Student: What surface of the target does this binder cover?

Tutor: A largely helical face of distal membrane-arm assembly complex protein 2-like isoform X3, from Anura, where aliphatic side chains and tryptophans lie among lysines and arginines. The structures and binding effects here are computed, not measured, and may be mistaken.

Student: The target sequence is: MAAPRLMQSVRALPAAGRGCLRSSSTISSSHPKQTVLKYLREKVSAAPTVRKWRQEIGFWVRKNKNELYLEMEGSHGKYAAAAHYTLKMGGGVRFHGHPEWFRPDRLGRYTWDFLRHKDVPIECVDLSGSVATYDGLSNIVKLRELRELNLSRCAYIDDWALSRLHVWKDSLEVLSLAGCLRVTERGLASLHHLRNLKHLDVSDLPAVSHKGLVMILMEEMLPACEIVGIDYTDGLYTEDQPASPEPVI

The starting design, a 71-residue minibinder, is: MSEEKKEEAEMLKEVIKLVKKSKKKKKSDDDDDFLDDLLYFLEELKEGLKKDKNFEEIRPPLKQLLKYFKK

This is the structural model for those sequences.
């Protein structure tokens, strides 16, 4: 029988010799009430003015609203969790075969009536004007039947978030990114996976450069898709020149 | 609940009431976003405190908010 490894006993014993010095026994506590109290103590309580409160609370609310609703998914399924997330964001959902939208009222309140459809696929999600983020999209990526997604004016949707939309390559037909201020041409390039996309709104994307060239490339990527919101001449001329009609010559 | 904790719970309720009143008076988009976020945060704090009843460190920030909304 071969003797134990002598080199391992004298080598940089990083794991074996010190293997129990550091424990990975971190107890995860993501309970919302503890998160609020800790955040209040550490970030908001130290703020000397309401202006600093505005920044810290805004960040906290965005993180809290974009958490994964795993308990809802476990109790009522993926459609209920997605509906809950979307309604909590102030948006709306529409279920397969049903013409009505489930939306909050003007005070942001909504009923649990969407649970009548917990086994019915969601086909439309409207998150327009919400604080939806890359992380928050985890609540809806399991919606295999999603046909329409509205992310218009979502200030925190970026190129990274757009890289997640490939999960809907076989289902998504309508997408709006109008007014997503953080989206660049790199994010738009990731949309090439959306084989069934028929309508794409890319209006008001100030972080996209050379919009005319981007439009041409997007039409090559998505030849069956109606792409709206970009003028073909945008970015083909100097910034000081007004957009002109096509030359007569 | 101690007398201090009762006072802090009443302070939280008062701040929430003042934020709601401010929200009805203000129509600015920027003010609406902040007041919505603040109200959401305060309601979550209230719900969290119902179970734990640990109010020990919330008095200073609540006092600051009371001063802000009462002027």
């Amino acid at each position: 029988m071969a003797a134990p490894r002598l080199m391992q006993s004298v080598r940089a014993l990083p794991a074996a010799g010190r293997g129990c010095l550091r424990s990975s026994s971190t107890i995860s506590s993501s309970h919302p009430k503890q998160t609020v109290l800790k955040y209040l103590r550490e970030k908001v309580s130290a703020a000397p003015t309401v202006r600093k409160w505005r920044q810290e609370i805004g960040f906290w609310v965005r993180k809290n609203k974009n958490e994964l609703y795993l308990e809802m998914e476990g109790s009522h399924g993926k459609y209920a969790a997605a509906a809950h997330y979307t309604l909590k964001m102030g948006g709306g959902v529409r279920f397969h075969g049903h013409p009505e939208w489930f939306r909050p009222d003007r005070l942001g309140r909504y009923t649990w009536d969407f649970l009548r459809h917990k086994d019915v696929p969601i086909e439309c999600v409207d998150l327009s004007g919400s604080v939806a983020t890359y992380d928050g999209l985890s609540n809806i990526v399991k919606l295999r039947e999603l046909r329409e997604l509205n992310l218009s004016r979502c200030a925190y949707i970026d190129d990274w978030a757009l890289s997640r939309l490939h999960v809907w390559k076989d289902s998504l037909e309508v997408l709006s990114l109008a007014g997503c201020l953080r989206v660049t041409e790199r994010g738009l390039a990731s949309l090439h996976h959306l084989r069934n996309l028929k309508h794409l709104d890319v209006s008001d994307l100030p972080a996209v450069s050379h919009k005319g060239l981007v439009m041409i490339l997007m039409e090559e990527m998505l030849p069956a898709c109606e792409i709206v919101g970009i003028d073909y001449t945008d970015g083909l001329y100097t910034e000081d020149q007004p957009a002109s009609p096509e030359p007569v010559i | 609940m101690s007398e201090e904790k009762k006072e802090e719970a009443e302070m939280l309720k008062e701040v929430i009431k003042l934020v709601k009143k401010s929200k009805k008076k203000k129509k600015s988009d920027d003010d609406d976003d902040f007041l919505d976020d603040l109200l959401y945060f305060l309601e979550e704090l209230k719900e969290g405190l119902k179970k734990d009843k640990n109010f020990e460190e919330i008095r200073p920030p609540l006092k600051q908010l009371l001063k802000y909304f009462k002027k």

Would F34V+L65Q in the binder be expected to raise or lower binding?

Tutor: Binder F34 rests on target V50 and R54, and binder L65 on target W53. Lower it, most likely, and by a lot. No reliable pose emerges, perhaps because a smaller side chain and a polar one give up hydrophobic packing. The starting design remains our template, the best so far, on which each variant is built.

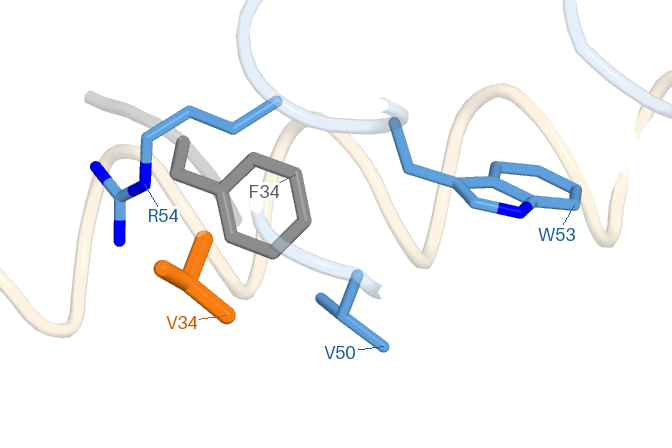
F34V is overlaid on the template's pose, with the old side chain gray, the new one orange, and target V50, W53 and R54 blue. Each close-up shows one of several predicted models, with close polar atoms joined by dashes; the text follows the consensus of the predictions, so the two can differ.

Student: What's the likely effect of F34Y+D37E+E57R+L65F?

Tutor: Besides binder F34 and L65, this changes D37, which lies against target V61, and E57, which grazes target R41. Likely a large loss in binding. The binder cannot be placed reliably, so the cause is unclear.

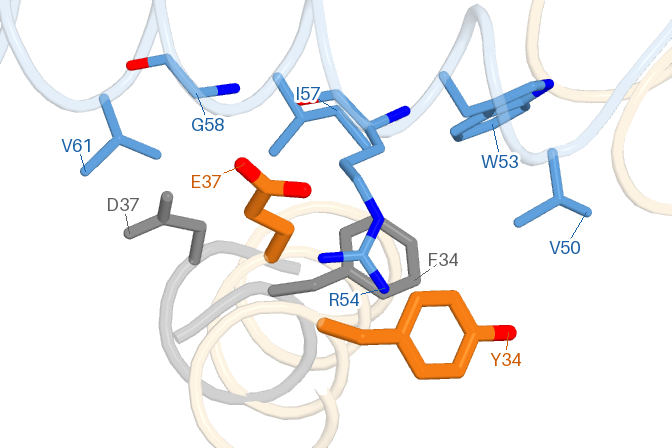
F34Y+D37E is overlaid on the template's pose near target V50, R54 and V61.

Student: How would D30G+D37E+F41E change the interaction?

Tutor: Binder D30 has a backbone hydrogen bond with target R54, D37 meets target V61, and F41 nestles among target V36, Y39, L40, I57 and W60. It would probably weaken it greatly. No dependable pose remains; a charge in that greasy patch is a plausible culprit.

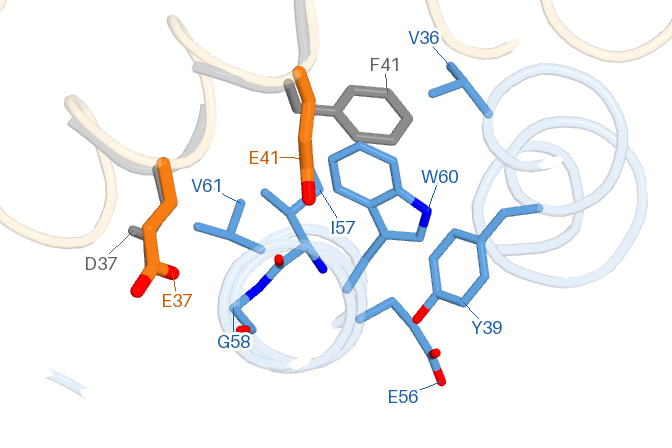
F41E+D37E is overlaid on the template's pose near target V36, I57, W60 and V61.

Student: Evaluate the predicted effect of F41Y+I58L on affinity.

Tutor: Binder F41 occupies that patch, and I58, on helix 3, touches target L40. Predicted affinity decreases. The pose shifts, with both new residues on target W53, I57 and W60, while binder L45 loses target V36 and P61 loses target L40. Even conservative swaps seem able to disturb this fit.

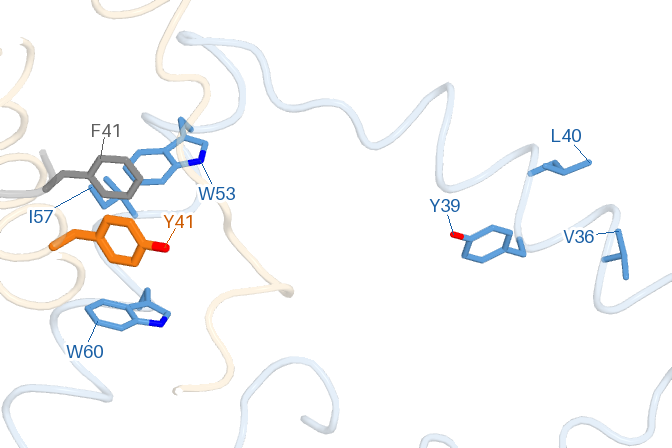
F41Y is shown with target V36, L40, W53, I57 and W60.

Student: Is the K23I+D36K variant expected to be a stronger or weaker binder than the template?

Tutor: Neither binder K23, on helix 1, nor D36, on helix 2, touches the target steadily. Stronger, by prediction. In a shifted pose, I23 packs against target L107 and makes a backbone hydrogen bond with target R106, which K36 brushes. Binder K20 and L39 also reach L107, and E44 pairs with target K88. Engaging the target loop around L107 probably helps. This becomes the template.

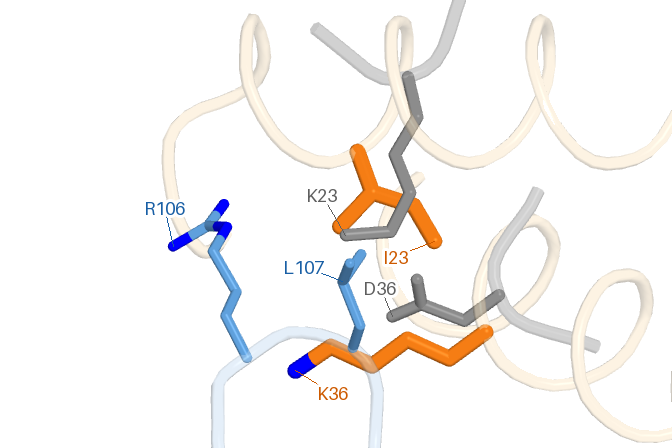
K23I+D36K is shown with target R106 and L107.

Student: Relative to that template, would I23K+Y40F+P61I+Q64I be expected to raise or lower binding?

Tutor: Binder I23 holds the loop, Y40 lies on target W60 and V61 and hydrogen-bonds to target N64 and K88, and P61 and Q64 touch target W53. Lower it sharply, most likely. There is no trustworthy pose. Phenylalanine lacks tyrosine's hydrogen-bonding hydroxyl, which may contribute.

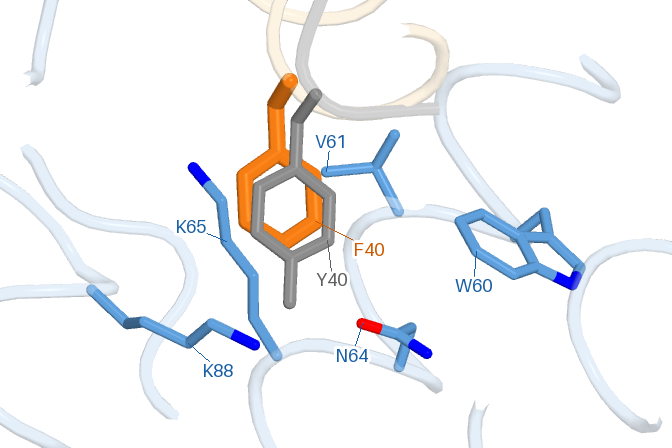
Y40F is shown with target W60, V61, N64, K65 and K88.

Student: What's the likely effect of K26F+L38F+F41W?

Tutor: Binder K26 skims target R106, L38 skims target I57, and F41 fills the hydrophobic patch. Likely a heavy loss in binding. The placement becomes uncertain; the bigger rings may crowd the interface.

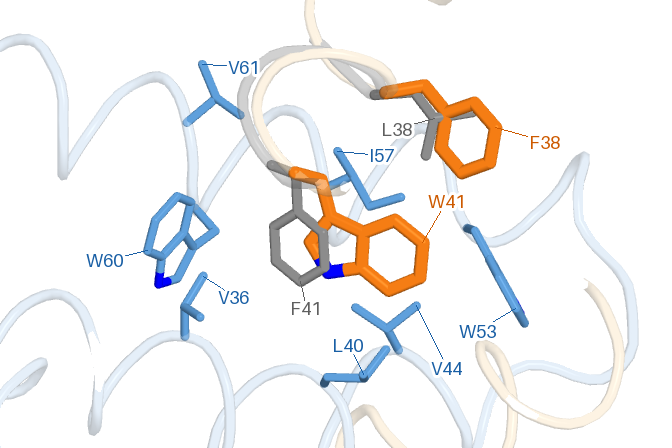
F41W+L38F is overlaid on the template's pose near target L40, I57 and W60.

Student: How would F41M+I58Y change the interaction?

Tutor: Binder F41 touches target V36, L40, I57 and W60, and I58 touches target L37 and L40. It would be expected to weaken it. The pose shifts; M41 keeps those partners, while Y58 keeps only L37. Flexible methionine may fill the patch less well than a ring, or the tyrosine may fit poorly.

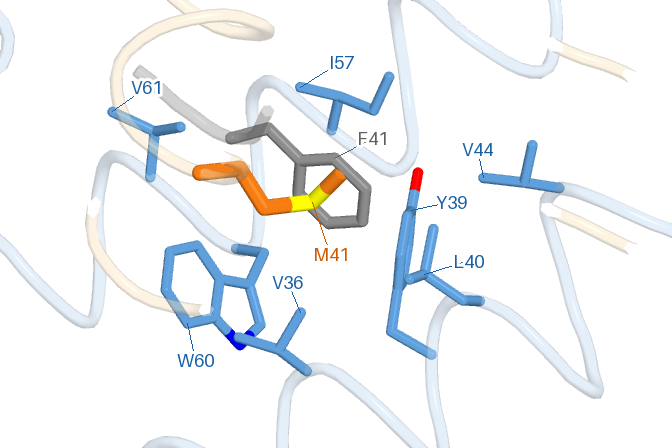
F41M is shown with target V36, Y39, L40, I57 and W60.

Student: Evaluate the predicted effect of K26L+L39W on affinity.

Tutor: Binder K26 brushes target R106, and L39 leans on target L107. Computed affinity decreases steeply. L26 has no lasting contact, W39 hardly reaches L107, and binder K20 loses it as the pose shifts. Tryptophan may be too bulky beside this loop.

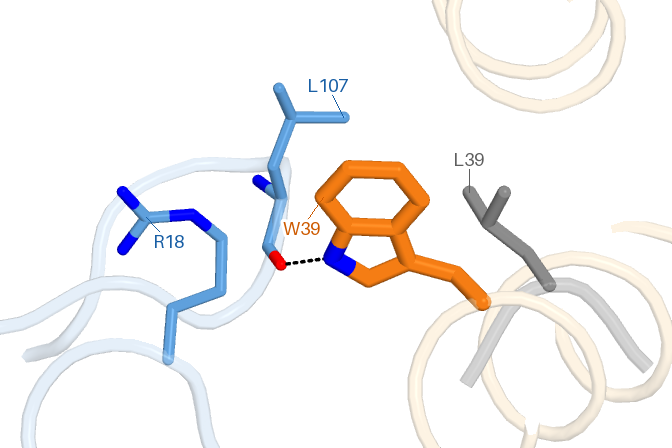
L39W is shown with target R18 and L107.

Student: Is K20I+K26Q+D37I+G48M predicted to be stronger or weaker than the template?

Tutor: Binder K20 meets target L107 and D37 target V61, while K26 grazes target R106 and G48 target K33 and L37. Much weaker, as modelled. Without a reliable pose, contacts cannot explain why.

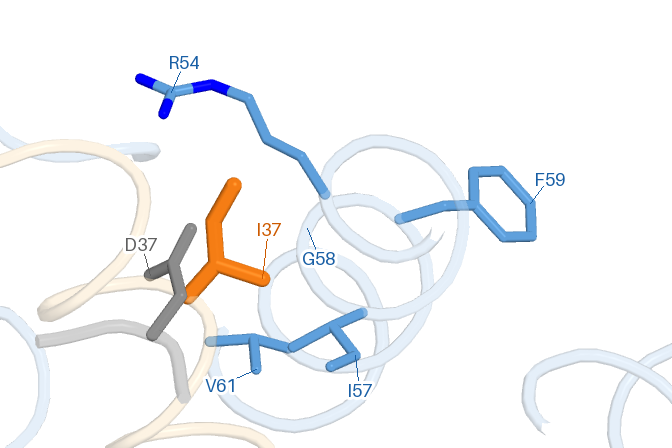
D37I is overlaid on the template's pose near target R54, I57 and V61.

Student: Would Y40Q+E44T+L65Y be expected to raise or lower binding?

Tutor: Binder Y40 packs and hydrogen-bonds around target N64, E44 touches target W60 and pairs with K88, and L65 covers target V50 and W53. Lower it considerably, most likely. No convincing pose appears. Losing the ring at binder position 40 could matter, as could enlarging position 65.

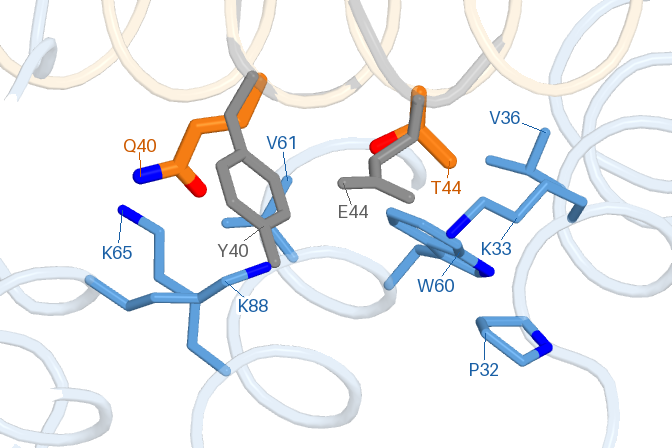
Y40Q+E44T is overlaid on the template's pose near target W60, V61 and K88.

Student: What's the likely effect of E47R+I58H+Y68F?

Tutor: Binder E47 has no steady partner, I58 sits on target L37 and L40, and Y68 on target V50. Likely a loss in binding. The pose shifts, none of the new residues holds a contact, and binder F41 and L45 lose target V36. Histidine may be too polar for those leucines.

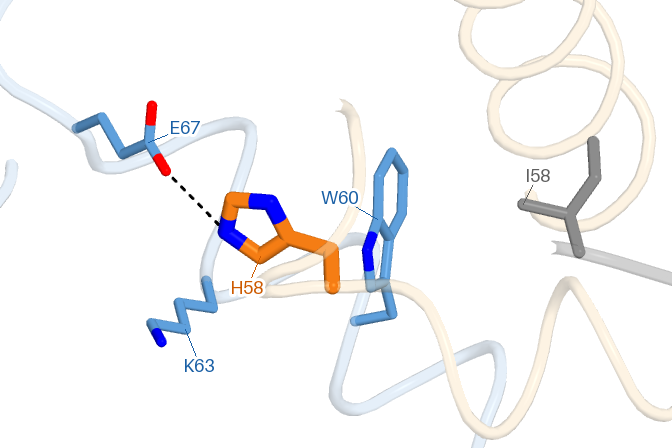
I58H is shown near target W60, K63 and E67, with the old binder overlaid on the new pose.

Student: How would D30F+F41N+Y68I change the interaction?

Tutor: Binder D30 just reaches target R54, F41 fills its patch, and Y68 touches target V50. It would likely weaken it. The binder adopts a different pose, with F30 on target A47 and V50, I68 on target A46 and V50, and N41 on target I57 alone. Small, polar asparagine probably cannot replace the ring.

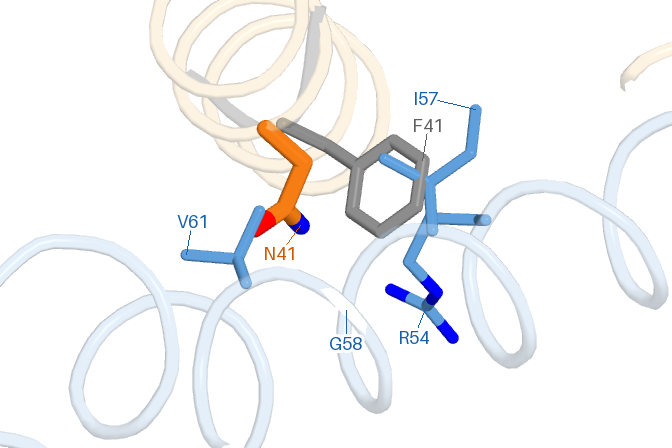
F41N is shown near target R54, I57 and V61, with the old binder overlaid on the new pose.

Student: Evaluate the expected effect of K20E+S28D+E44H+G48E on affinity.

Tutor: Binder K20 touches target L107, S28 has no steady partner, E44 meets target W60 and K88, and G48 skims target K33 and L37. Predicted affinity increases. E20 keeps L107 and adds a salt bridge to target R109, while E48 packs against target V36 and hydrogen-bonds to its backbone. These gains plausibly outweigh the lost K88 salt bridge. H44 still touches W60, and D28 stays free. This is the new template.

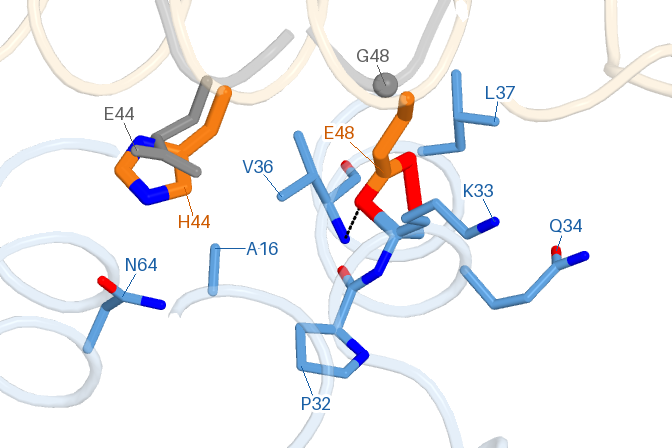
E44H+G48E is shown with target K33, V36, L37 and N64.

Student: Is V15A+V19I expected to be stronger or weaker than this template?

Tutor: Both valines are on binder helix 1, without lasting target contact. Weaker, by prediction. Their replacements have none either, yet binder P61 and Q64 lose target W53. The effect may be indirect, through the binder's internal packing.

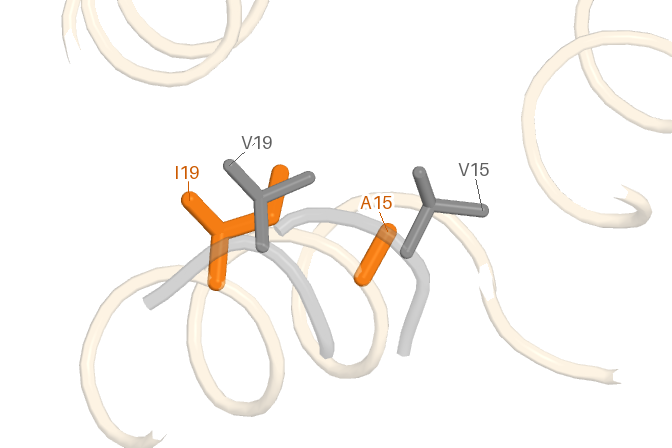
V15A+V19I is shown, with no target residue close enough to draw.

Student: Would D37L+L45W+L65I be predicted to raise or lower binding?

Tutor: Binder D37 meets target V61, L45 target V36 and L37, and L65 target V50 and W53. Lower it greatly, most likely. No pose is dependable. Since all the replacements are hydrophobic, greasiness alone seems insufficient without the matching shape.

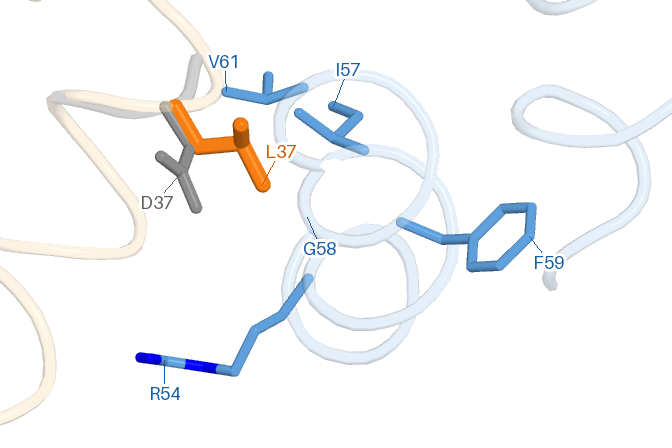
D37L is overlaid on the template's pose near target R54, I57 and V61.

Student: What's the likely effect of K26M+K51E+P61F?

Tutor: Binder K26 grazes target R106, K51 has no steady partner, and P61 rests on target L40 and W53. Likely no real change. M26 makes a backbone hydrogen bond with R106, F61 adds target I57, and E51 stays free. Salt bridges rearrange, and binder Q64 and L65 lose their packing against W53, so gains and losses may cancel. The template stays.

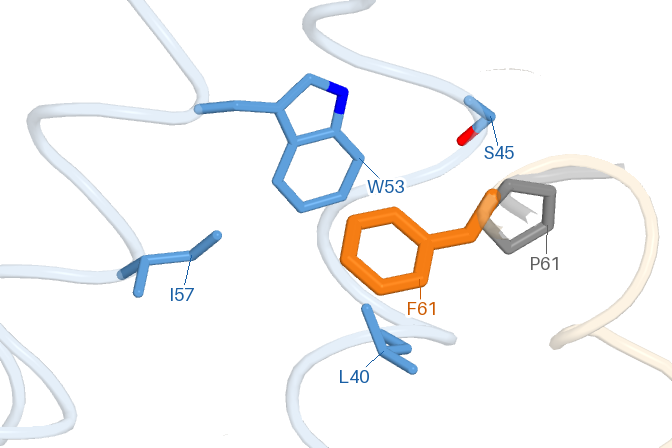
P61F is shown with target L40, S45, W53 and I57.

Student: How would D32F+L45I+P61F change the interaction?

Tutor: Binder D32 lacks a steady contact, L45 touches target V36 and L37, and P61 target L40 and W53. It would be expected to strengthen it. F32 lies against target R106, I45 keeps leucine's partners, and F61 adds target V44. Binder F34 gains target W53 and I57, though E48 loses its hydrogen bond. An aromatic face against arginine and fuller hydrophobic packing could both help, but P61F also appeared in the previous, neutral variant, so it cannot take the credit alone. All three mutations are kept.

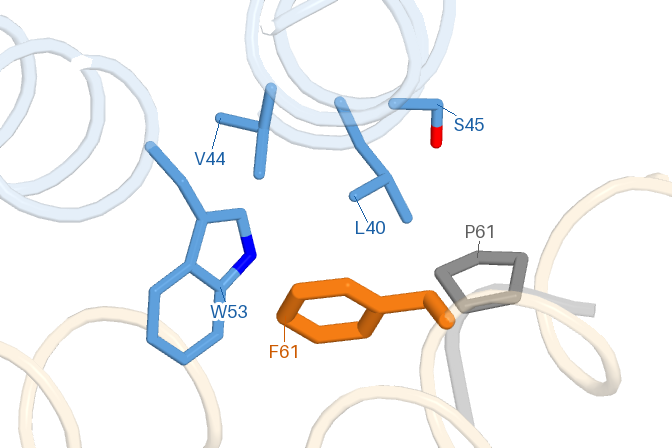
P61F is shown with target L40, V44, S45 and W53.

Student: Which design is best overall?

Tutor: That one, which carries K20E+K23I+S28D+D32F+D36K+E44H+L45I+G48E+P61F. It is predicted to bind far better than the start, with a confidently modelled interface. Its sequence is: MSEEKKEEAEMLKEVIKLVEKSIKKKKDDDDFDFLKDLLYFLEHIKEELKKDKNFEEIRPFLKQLLKYFKK

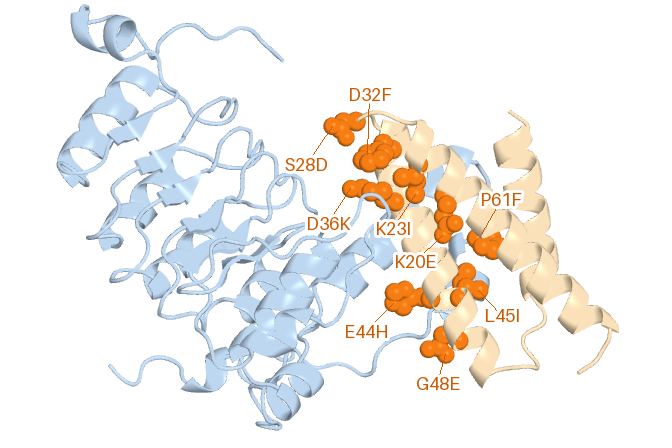
The final complex shows the target in pale blue and the binder in pale orange, with side chains that differ from the start as orange spheres.

Student: So what does this target want from a binder?

Tutor: The predictions favor a closely fitted hydrophobic center. Binder F41 sits among target V36, L40, V44, I57 and W60, while binder Y40 offers a ring to target W60 and V61 and a hydrogen bond to N64. Binder F34, F61, L65 and Y68 surround target W53, and an aliphatic side chain at binder position 45 covers target V36 and L37.

They also favor engaging the target's basic loop, with aliphatic binder I23 and L39 on target L107, aromatic F32 on target R106, and acidic E20 and E43 paired with target R109.

They disfavor replacing binder F34, D37, Y40, F41, I58 or L65, putting tryptophan at 39 or 45, or altering V15 and V19 together. Every variant with such a change is predicted to lose binding, although the mutations always come in groups, so each position's share remains an inference.